Nanobody substitutions against an EthD domain-containing protein

Our target is an EthD domain-containing protein from Actinomycetes.

Target sequence: MIKLVAVVRRKEDIGFEEFQHLWCEEHPQLVLQMPGVRRYSQNLAFEGRTRTWPLDGVAEVWFDDKRAVREAFASEAGAAATEHEKTFAGEVTWFLAEEIAYERGTEQ

Starting nanobody sequence: EVQLVESGGGVVQPGGSLRLSCAASGFTSKYGVMYWYRQAAGIERELIAAILSSGLAIYADSVKGRFTISRDNSENTMYLQMNSLRAEDTGLYYCVKTPFVRGRNKRIIFVWGQGTLVTVSS

Structure prediction before any mutation:
């Protein structure tokens, strides 16, 4: 299982509330239609009233393998998700990842 | 309280057309996905079309090319144009919308209309 990690900066002409509606409320409806998506999570940066964050959010999408990623984004649902991204994203960069996780307290 | 009211259902012959309407009230935002579901007797509800606030539409394979979902620029009305109707399109058609509820325990609440009946028969 591999993960696609997408780093998102919102368009300059939309604020936090509009970005949250488009990205968190509407965009998942398209992502979850893509074939091969096993899990989807979003990490929304807190509204930066007194602190500015380097980005607005990070999305994580789990797939079985690299072929599943290619097929998902070549699909009609994948094309729709990419088109919808233009309504909220000014910049998106992404990479494929292997997750390496560490936990405290390994025994039961 | 939020409400959805469907209209435009009726009886039509095979090959005919109908236009369904959905009026939404009590919503404070133009955002949120709007959906059409249908339910034939003895069958689970089927998602047939969805439309985002941007106007981007998604269709089930069973209706693609025959049905067109649209959303009014004033944002609280949705339509379904149904063309080339078939007997299997008979059912109760529901309008559904997802309002985003901001809070400590964010959750998505689906709001359902009461449905409008479509009957395709000769």
């Amino acid at each position: 299982m591999i993960k696609l990690v997408a780093v998102v900066r919102r368009k300059e002409d939309i604020g936090f509330e509009e970005f949250q509606h488009l990205w968190c409320e509407e965009h998942p409806q398209l992502v979850l239609q893509m074939p091969g998506v096993r899990r989807y999570s979003q990490n929304l940066a807190f509204e930066g009233r007194t602190r500015t964050w380097p980005l607005d959010g990070v999305a994580e999408v789990w797939f079985d393998d690299k072929r599943a990623v290619r097929e998902a984004f070549a699909s009609e649902a994948g094309a729709a998700a990419t088109e919808h991204e233009k309504t909220f994203a000014g910049e998106v960069t992404w990479f494929l990842a292997e997750e390496i996780a560490y936990e405290r307290g390994t025994e039961q | 309280e939020v409400q959805l009211v469907e209209s435009g259902g009726g009886v039509v012959q095979p090959g005919g057309s109908l236009r369904l309407s959905c009026a939404a009230s009590g919503f404070t935002s133009k955002y949120g996905v709007m959906y059409w579901y249908r339910q034939a007797a003895g069958i689970e509800r089927e998602l047939i079309a969805a439309i985002l606030s941007s106007g981007l539409a998604i269709y089930a394979d069973s209706v693609k090319g025959r049905f067109t979902i649209s959303r009014d620029n004033s944002e609280n009305t949705m339509y379904l144009q149904m063309n080339s109707l078939r007997a299997e399109d008979t059912g109760l058609y529901y309008c559904v919308k997802t309002p985003f509820v901001r809070g400590r325990n964010k959750r998505i609440i689906f709001v359902w209309g009461q449905g409008t009946l479509v009957t395709v028969s000769s």

All the structures and binding outcomes here are computed predictions, not measurements.

We begin with V33T in the nanobody's CDR1, numbering sequentially along each chain. The starting design cannot be placed reliably on the target, so we cannot say what Val33 touches. The variant ranks lower. Its placement is just as uncertain, which leaves no contacts to explain the result, and we keep valine.

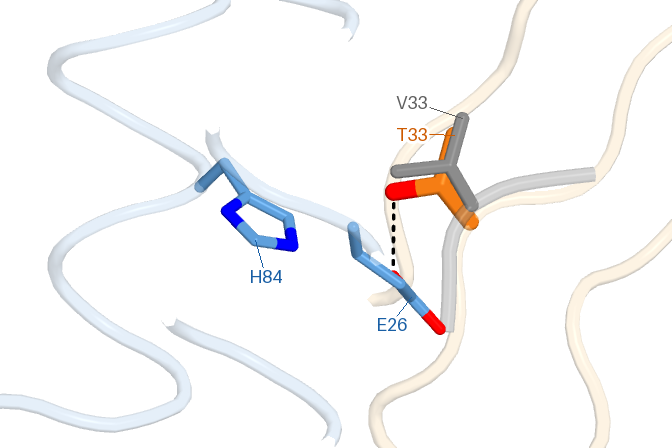
V33T near target Glu26 and His84, with the old binder laid onto the new pose, the old side chain gray, the new one orange and target residues blue. Here and below, any dashes link polar atoms that lie close in one sampled model; the text follows the consensus of the predictions, so the two can differ.

The next step is F100L in CDR3, again with no dependable picture of the old residue's partners. This substitution is predicted to be harmful. The leucine variant has no clear binding position either, so the cause remains open, and Phe100 stays.

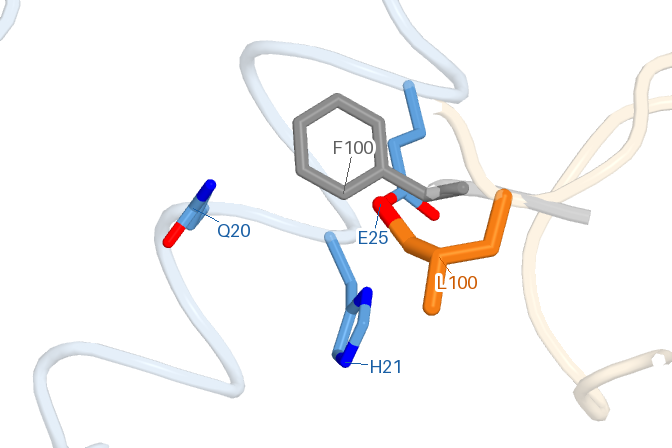
F100L, with target residues Gln20, His21 and Glu25.

In CDR2 we try L52F, replacing a leucine whose contacts are likewise unknown. Predicted affinity is far higher. The nanobody now takes a well-defined position, with Phe52 resting against the target's Glu26, Gln29, Leu30 and His84. A broad aromatic ring probably covers this helical surface more fully than leucine can. This variant becomes the parent sequence, the best so far and the one we build on.

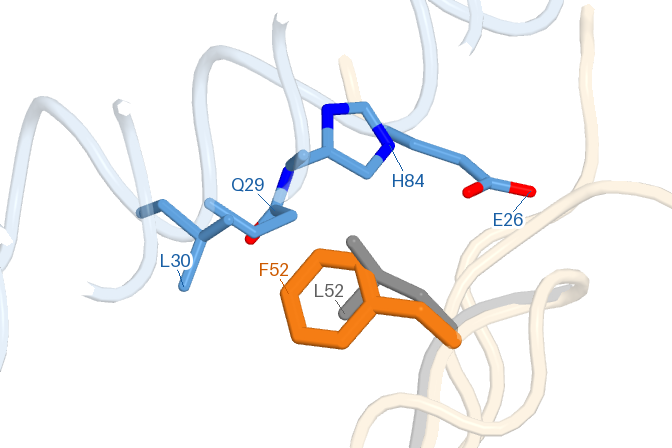
L52F among the target's Glu26, Gln29, Leu30 and His84.

Now consider Y31R in CDR1. Tyr31 hydrogen-bonds to target Glu18 and lies against that residue, His21 and Leu22. The substitution is predicted to impair binding severely, and the complex is no longer modelled with confidence. Arginine might seem a natural partner for a glutamate, but its charge apparently cannot replace the fit of the ring.

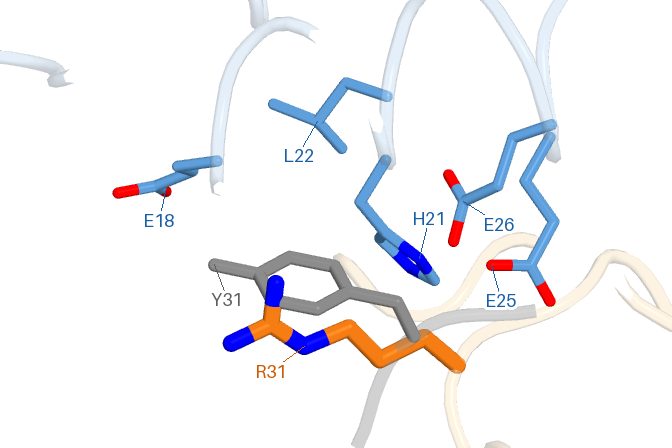
Y31R, with target Glu18, His21, Leu22, Glu25 and Glu26.

With I108Q we return to CDR3, where Ile108 only grazes the target's Cys24 and Gln29. This change is predicted to be harmless, though it brings no gain. Gln108 keeps a faint contact with target Gln29. Neither side chain seems to contribute much here, and the parent sequence retains isoleucine.

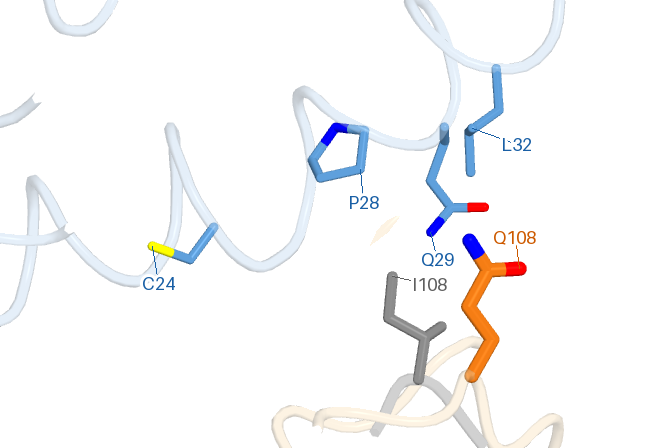
I108Q beside target Cys24, Pro28, Gln29 and Leu32.

G32N gives a side chain to CDR1's Gly32, which hydrogen-bonds to target Glu26 through its backbone. The variant ranks far lower and has no reliable placement. Glycine fits tight spaces and allows backbone angles that other residues resist, and either property could matter here. We keep it.

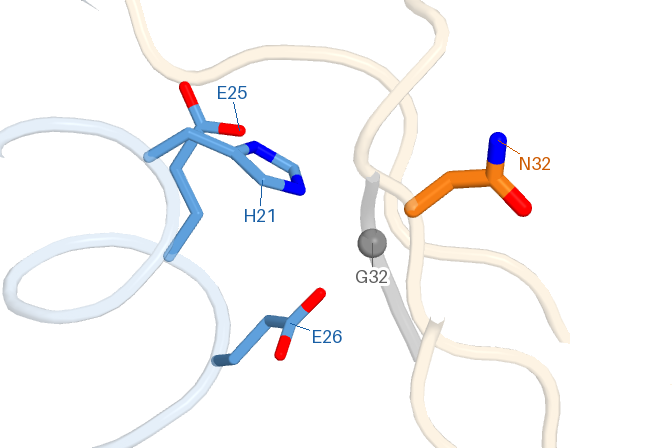
G32N, with the target's His21, Glu25 and Glu26.

Back at binder position 31, Y31Q swaps the ring that meets target Glu18, His21 and Leu22 for a neutral amide. Predicted affinity is much lower, and no trustworthy complex emerges. Glutamine can donate a hydrogen bond too, so that ability alone does not appear to be enough.

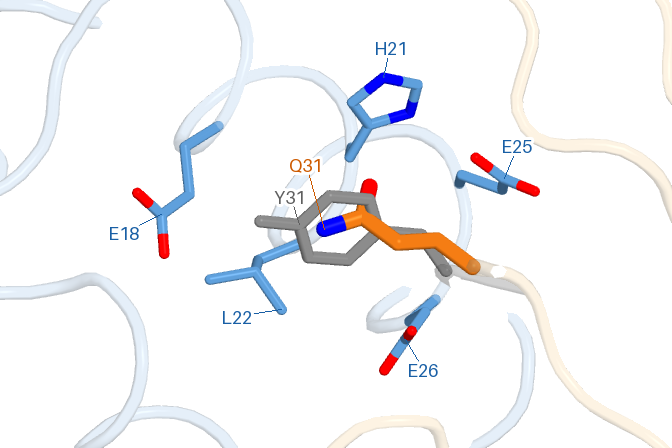
Y31Q laid onto the earlier design's pose, near target Glu18, His21 and Leu22.

Y31V offers those same three target residues a small hydrophobic group in place of tyrosine. It is predicted to diminish binding sharply, and the binding position again becomes uncertain. Taken together, arginine, glutamine and valine suggest that this site depends on tyrosine's combination of reach, flat surface and polar tip. Tyr31 stays.

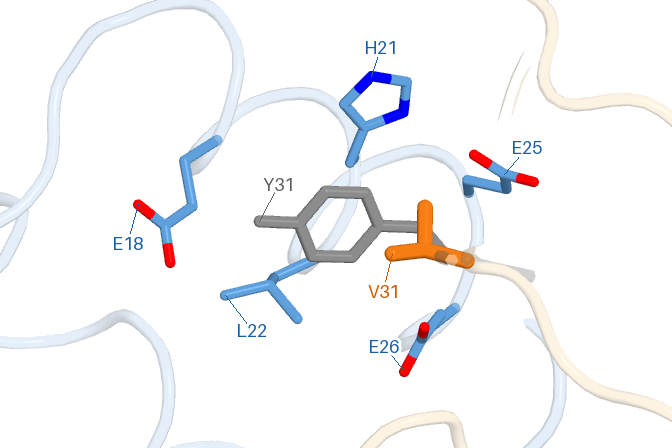
Y31V laid onto the earlier design's pose, with target Glu18, His21 and Leu22.

Our next substitution is I58L in CDR2, where Ile58 leans on target Leu30. The ranking hardly moves. Leu58 sits against target Ala80 instead, which looks like an even trade of one small hydrophobic contact for another. The parent sequence is unchanged.

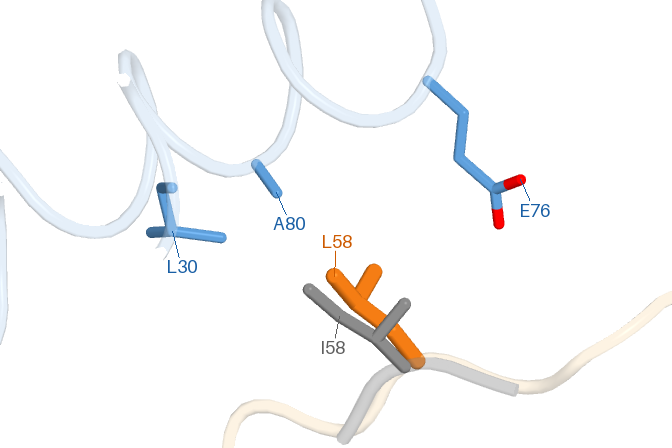
I58L, with target residues Leu30, Glu76 and Ala80.

At the same position, I58Q replaces the isoleucine touching target Leu30 with a polar residue. This step is predicted to improve binding. Gln58 forms a hydrogen bond to target Gln33, and the binder's Leu56 takes over the contact with Leu30. Meanwhile, binder Phe52 loses target His84, and binder Lys64 loses its salt bridge to target Glu76. A polar side chain may suit this spot better, although with so much shifting we cannot single out one contact. We carry Gln58 forward.

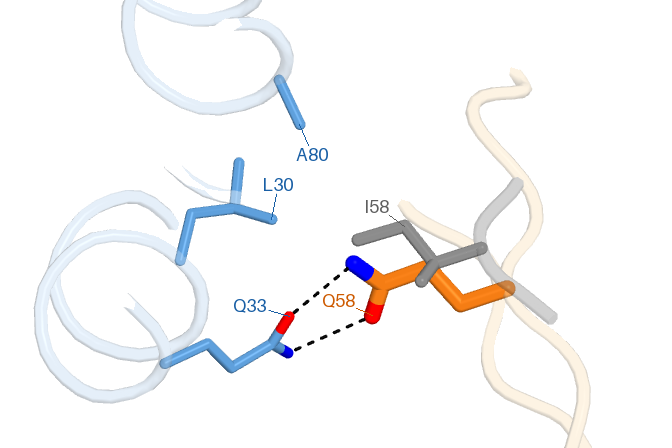
I58Q near the target's Leu30, Gln33 and Ala80.

On this new parent sequence we try G32D, changing the glycine whose backbone bonds to target Glu26. It is predicted to be very harmful, leaving the nanobody without a dependable placement. Aspartate could be repelled by the target's Glu25 and Glu26, but neutral asparagine also fares badly, so crowding or backbone strain is the likelier common cause.

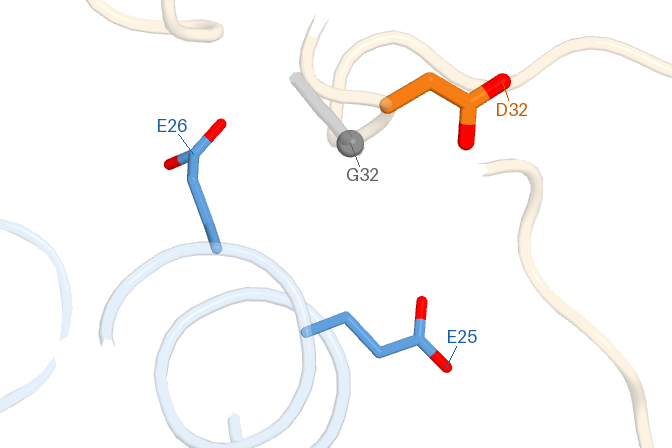
G32D beside target Glu25 and Glu26.

Q58T shortens the binder side chain that hydrogen-bonds to target Gln33. Predicted affinity is about the same. Thr58 lacks that bond and merely brushes target Leu30 and Ala80. Binder Phe52 regains target His84, binder Leu56 moves from Leu30 to Ala80, and binder Asp61 comes near the similarly charged target Glu76. The bond to Gln33 thus seems dispensable, perhaps because the repacking compensates. We stay with Gln58.

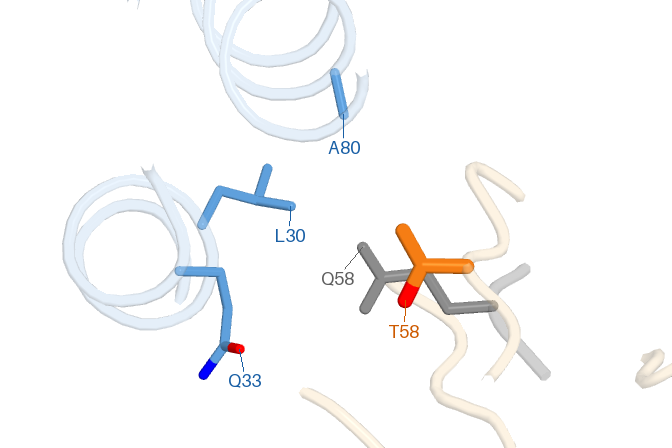
Q58T, with target Leu30, Gln33 and Ala80.

Next, G32Q puts a longer, flexible amide where glycine makes its backbone bond to target Glu26. The variant ranks much lower, and its contacts cannot be assigned with confidence. Three replacements differing in length and charge now agree, suggesting that this part of CDR1 needs glycine's small size or backbone freedom.

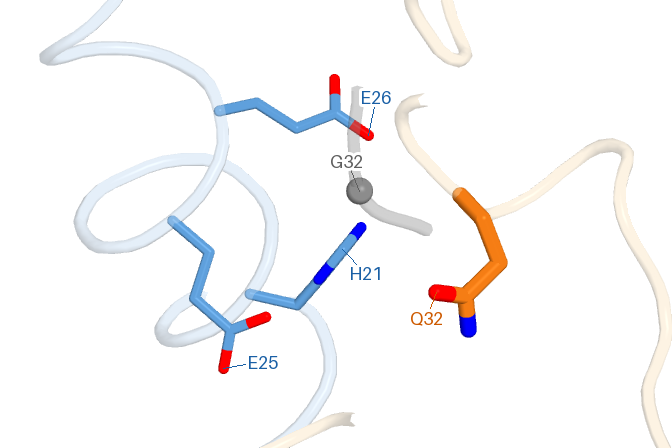
G32Q near target His21, Glu25 and Glu26.

We move to CDR3 for P99Q. Pro99 makes only glancing contact with target Glu25. The substitution is predicted to boost binding greatly. Gln99 itself still hardly reaches Glu25, but other residues in the loop gain contacts: Arg102 hydrogen-bonds to target His21, Lys106 meets target Leu44, and Ile108 settles against target Glu25. Removing proline's backbone constraint probably lets the loop fit the surface more closely. Gln99 joins the parent sequence.

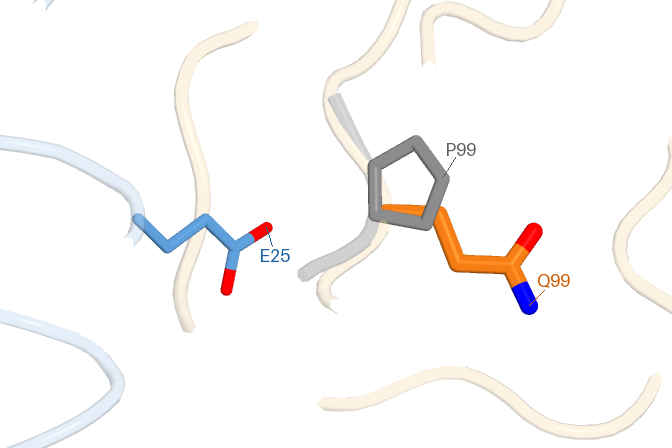
P99Q, with the target's Glu25.

F52W enlarges the CDR2 ring that currently covers target Glu26, Gln29 and Leu30. The variant ranks about level with the parent sequence. Trp52 keeps those partners, reaches target His84 and hydrogen-bonds to the backbone of Glu26. Binder Ser29 also picks up target His21, but binder Tyr35 loses its hydrogen bond to Gln29. Gains and losses may cancel, and Phe52 is retained.

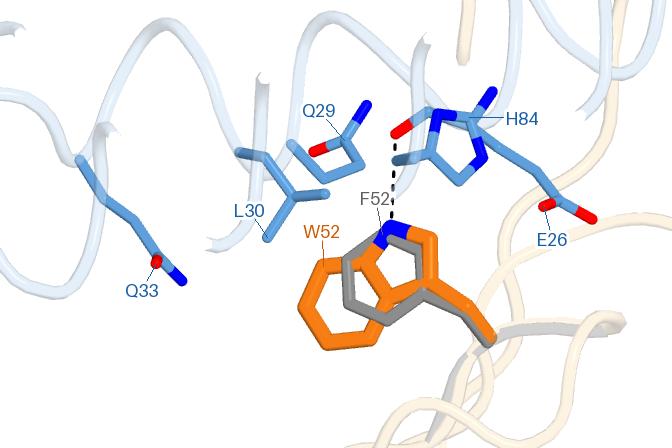
F52W among target Glu26, Gln29, Leu30, Gln33 and His84.

Now F100L returns on the current parent sequence, where Phe100 lies across target Gln20, His21, Cys24 and Glu25. This time it is predicted to be harmless, with no real benefit. Leu100 holds all of those partners except Cys24, while binder Ser29 gains target His21 and binder Arg102 loses target Glu17. Leucine seems to supply enough hydrophobic surface in this setting. Since the same substitution ranks lower in the starting design, its effect apparently depends on the surrounding sequence. We keep Phe100.

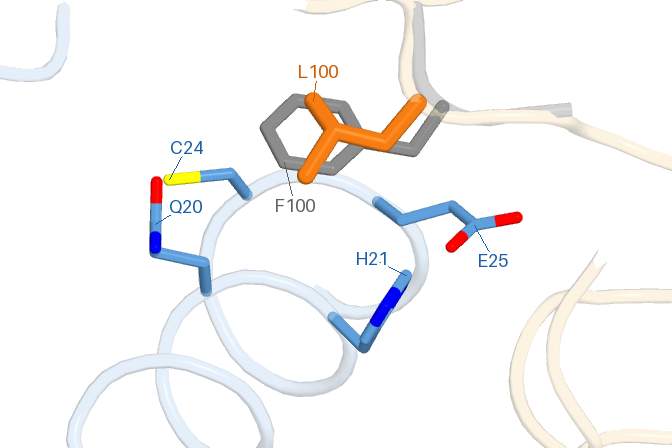
F100L, with target Gln20, His21, Cys24 and Glu25.

F100Y adds a hydroxyl to the ring spanning those four target residues. Predicted affinity is essentially unchanged. Tyr100 preserves the packing and adds a hydrogen bond to target Gln20. That bond may only repay the cost of taking the hydroxyl out of water, and the parent sequence stays as it is.

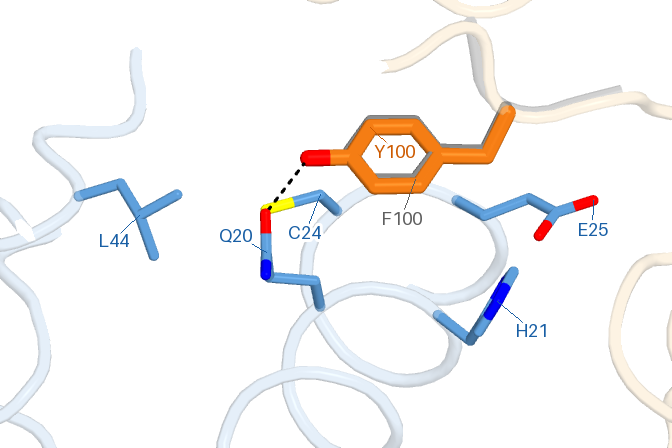
F100Y near target Gln20, His21, Cys24, Glu25 and Leu44.

With T98H we change a CDR3 threonine that hydrogen-bonds to target Glu25 and nestles against both Glu25 and Gln29. This step is predicted to impair binding. His98 still touches both residues, but the hydrogen bond disappears, as does the contact between binder Lys106 and target Leu44. The bulkier ring probably cannot reproduce threonine's bonding geometry and may nudge the loop, so Thr98 remains.

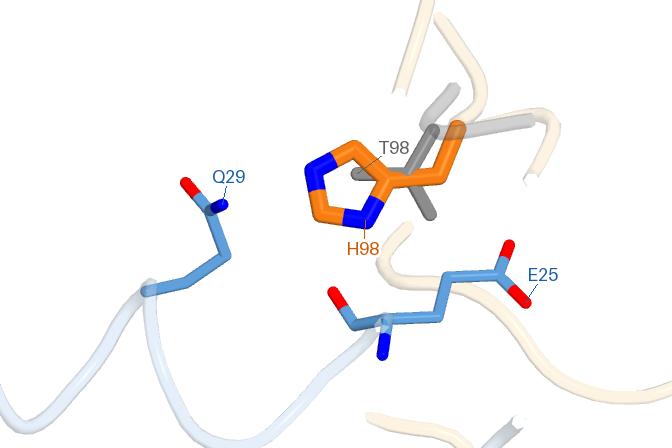
T98H beside the target's Glu25 and Gln29.

The best design overall carries L52F, I58Q and P99Q. It ranks far higher than the start, and its interface is modelled with confidence.

Final nanobody sequence: EVQLVESGGGVVQPGGSLRLSCAASGFTSKYGVMYWYRQAAGIERELIAAIFSSGLAQYADSVKGRFTISRDNSENTMYLQMNSLRAEDTGLYYCVKTQFVRGRNKRIIFVWGQGTLVTVSS

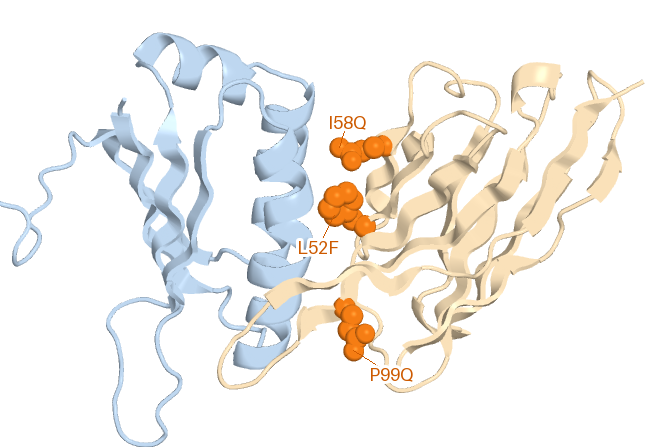
The whole final complex, with the target pale blue, the binder pale orange and the side chains that differ from the start as orange spheres.

So what does this target want from a binder? The predictions favor covering its largely helical surface from Glu17 to Gln33 with all three loops. In CDR1 they favor Tyr31, against target Glu18, His21 and Leu22, followed by Gly32, whose backbone bonds to target Glu26. In CDR2 they favor an aromatic ring at position 52, phenylalanine or tryptophan, over target Glu26, Gln29 and Leu30, and a polar glutamine or threonine at binder position 58.

In CDR3 they favor the small hydroxyl side chain of Thr98 for target Glu25, and glutamine over proline at position 99. Binder position 100 takes a sizeable packing residue, with phenylalanine, tyrosine and leucine ranking alike in the final background. The modelled interface also includes hydrogen bonds from binder Tyr35, Ser53 and Arg102, though no substitution tests them.

The predictions argue against replacing the binder's Tyr31 with a nonaromatic residue, adding a side chain at 32, or putting histidine at 98. Threonine at 33 is also disfavored, although it is tried only in the starting design. An extra hydrogen bond does not by itself raise predicted affinity here, and the largest gains appear to come from aromatic packing and a CDR3 loop that is free to fit the target.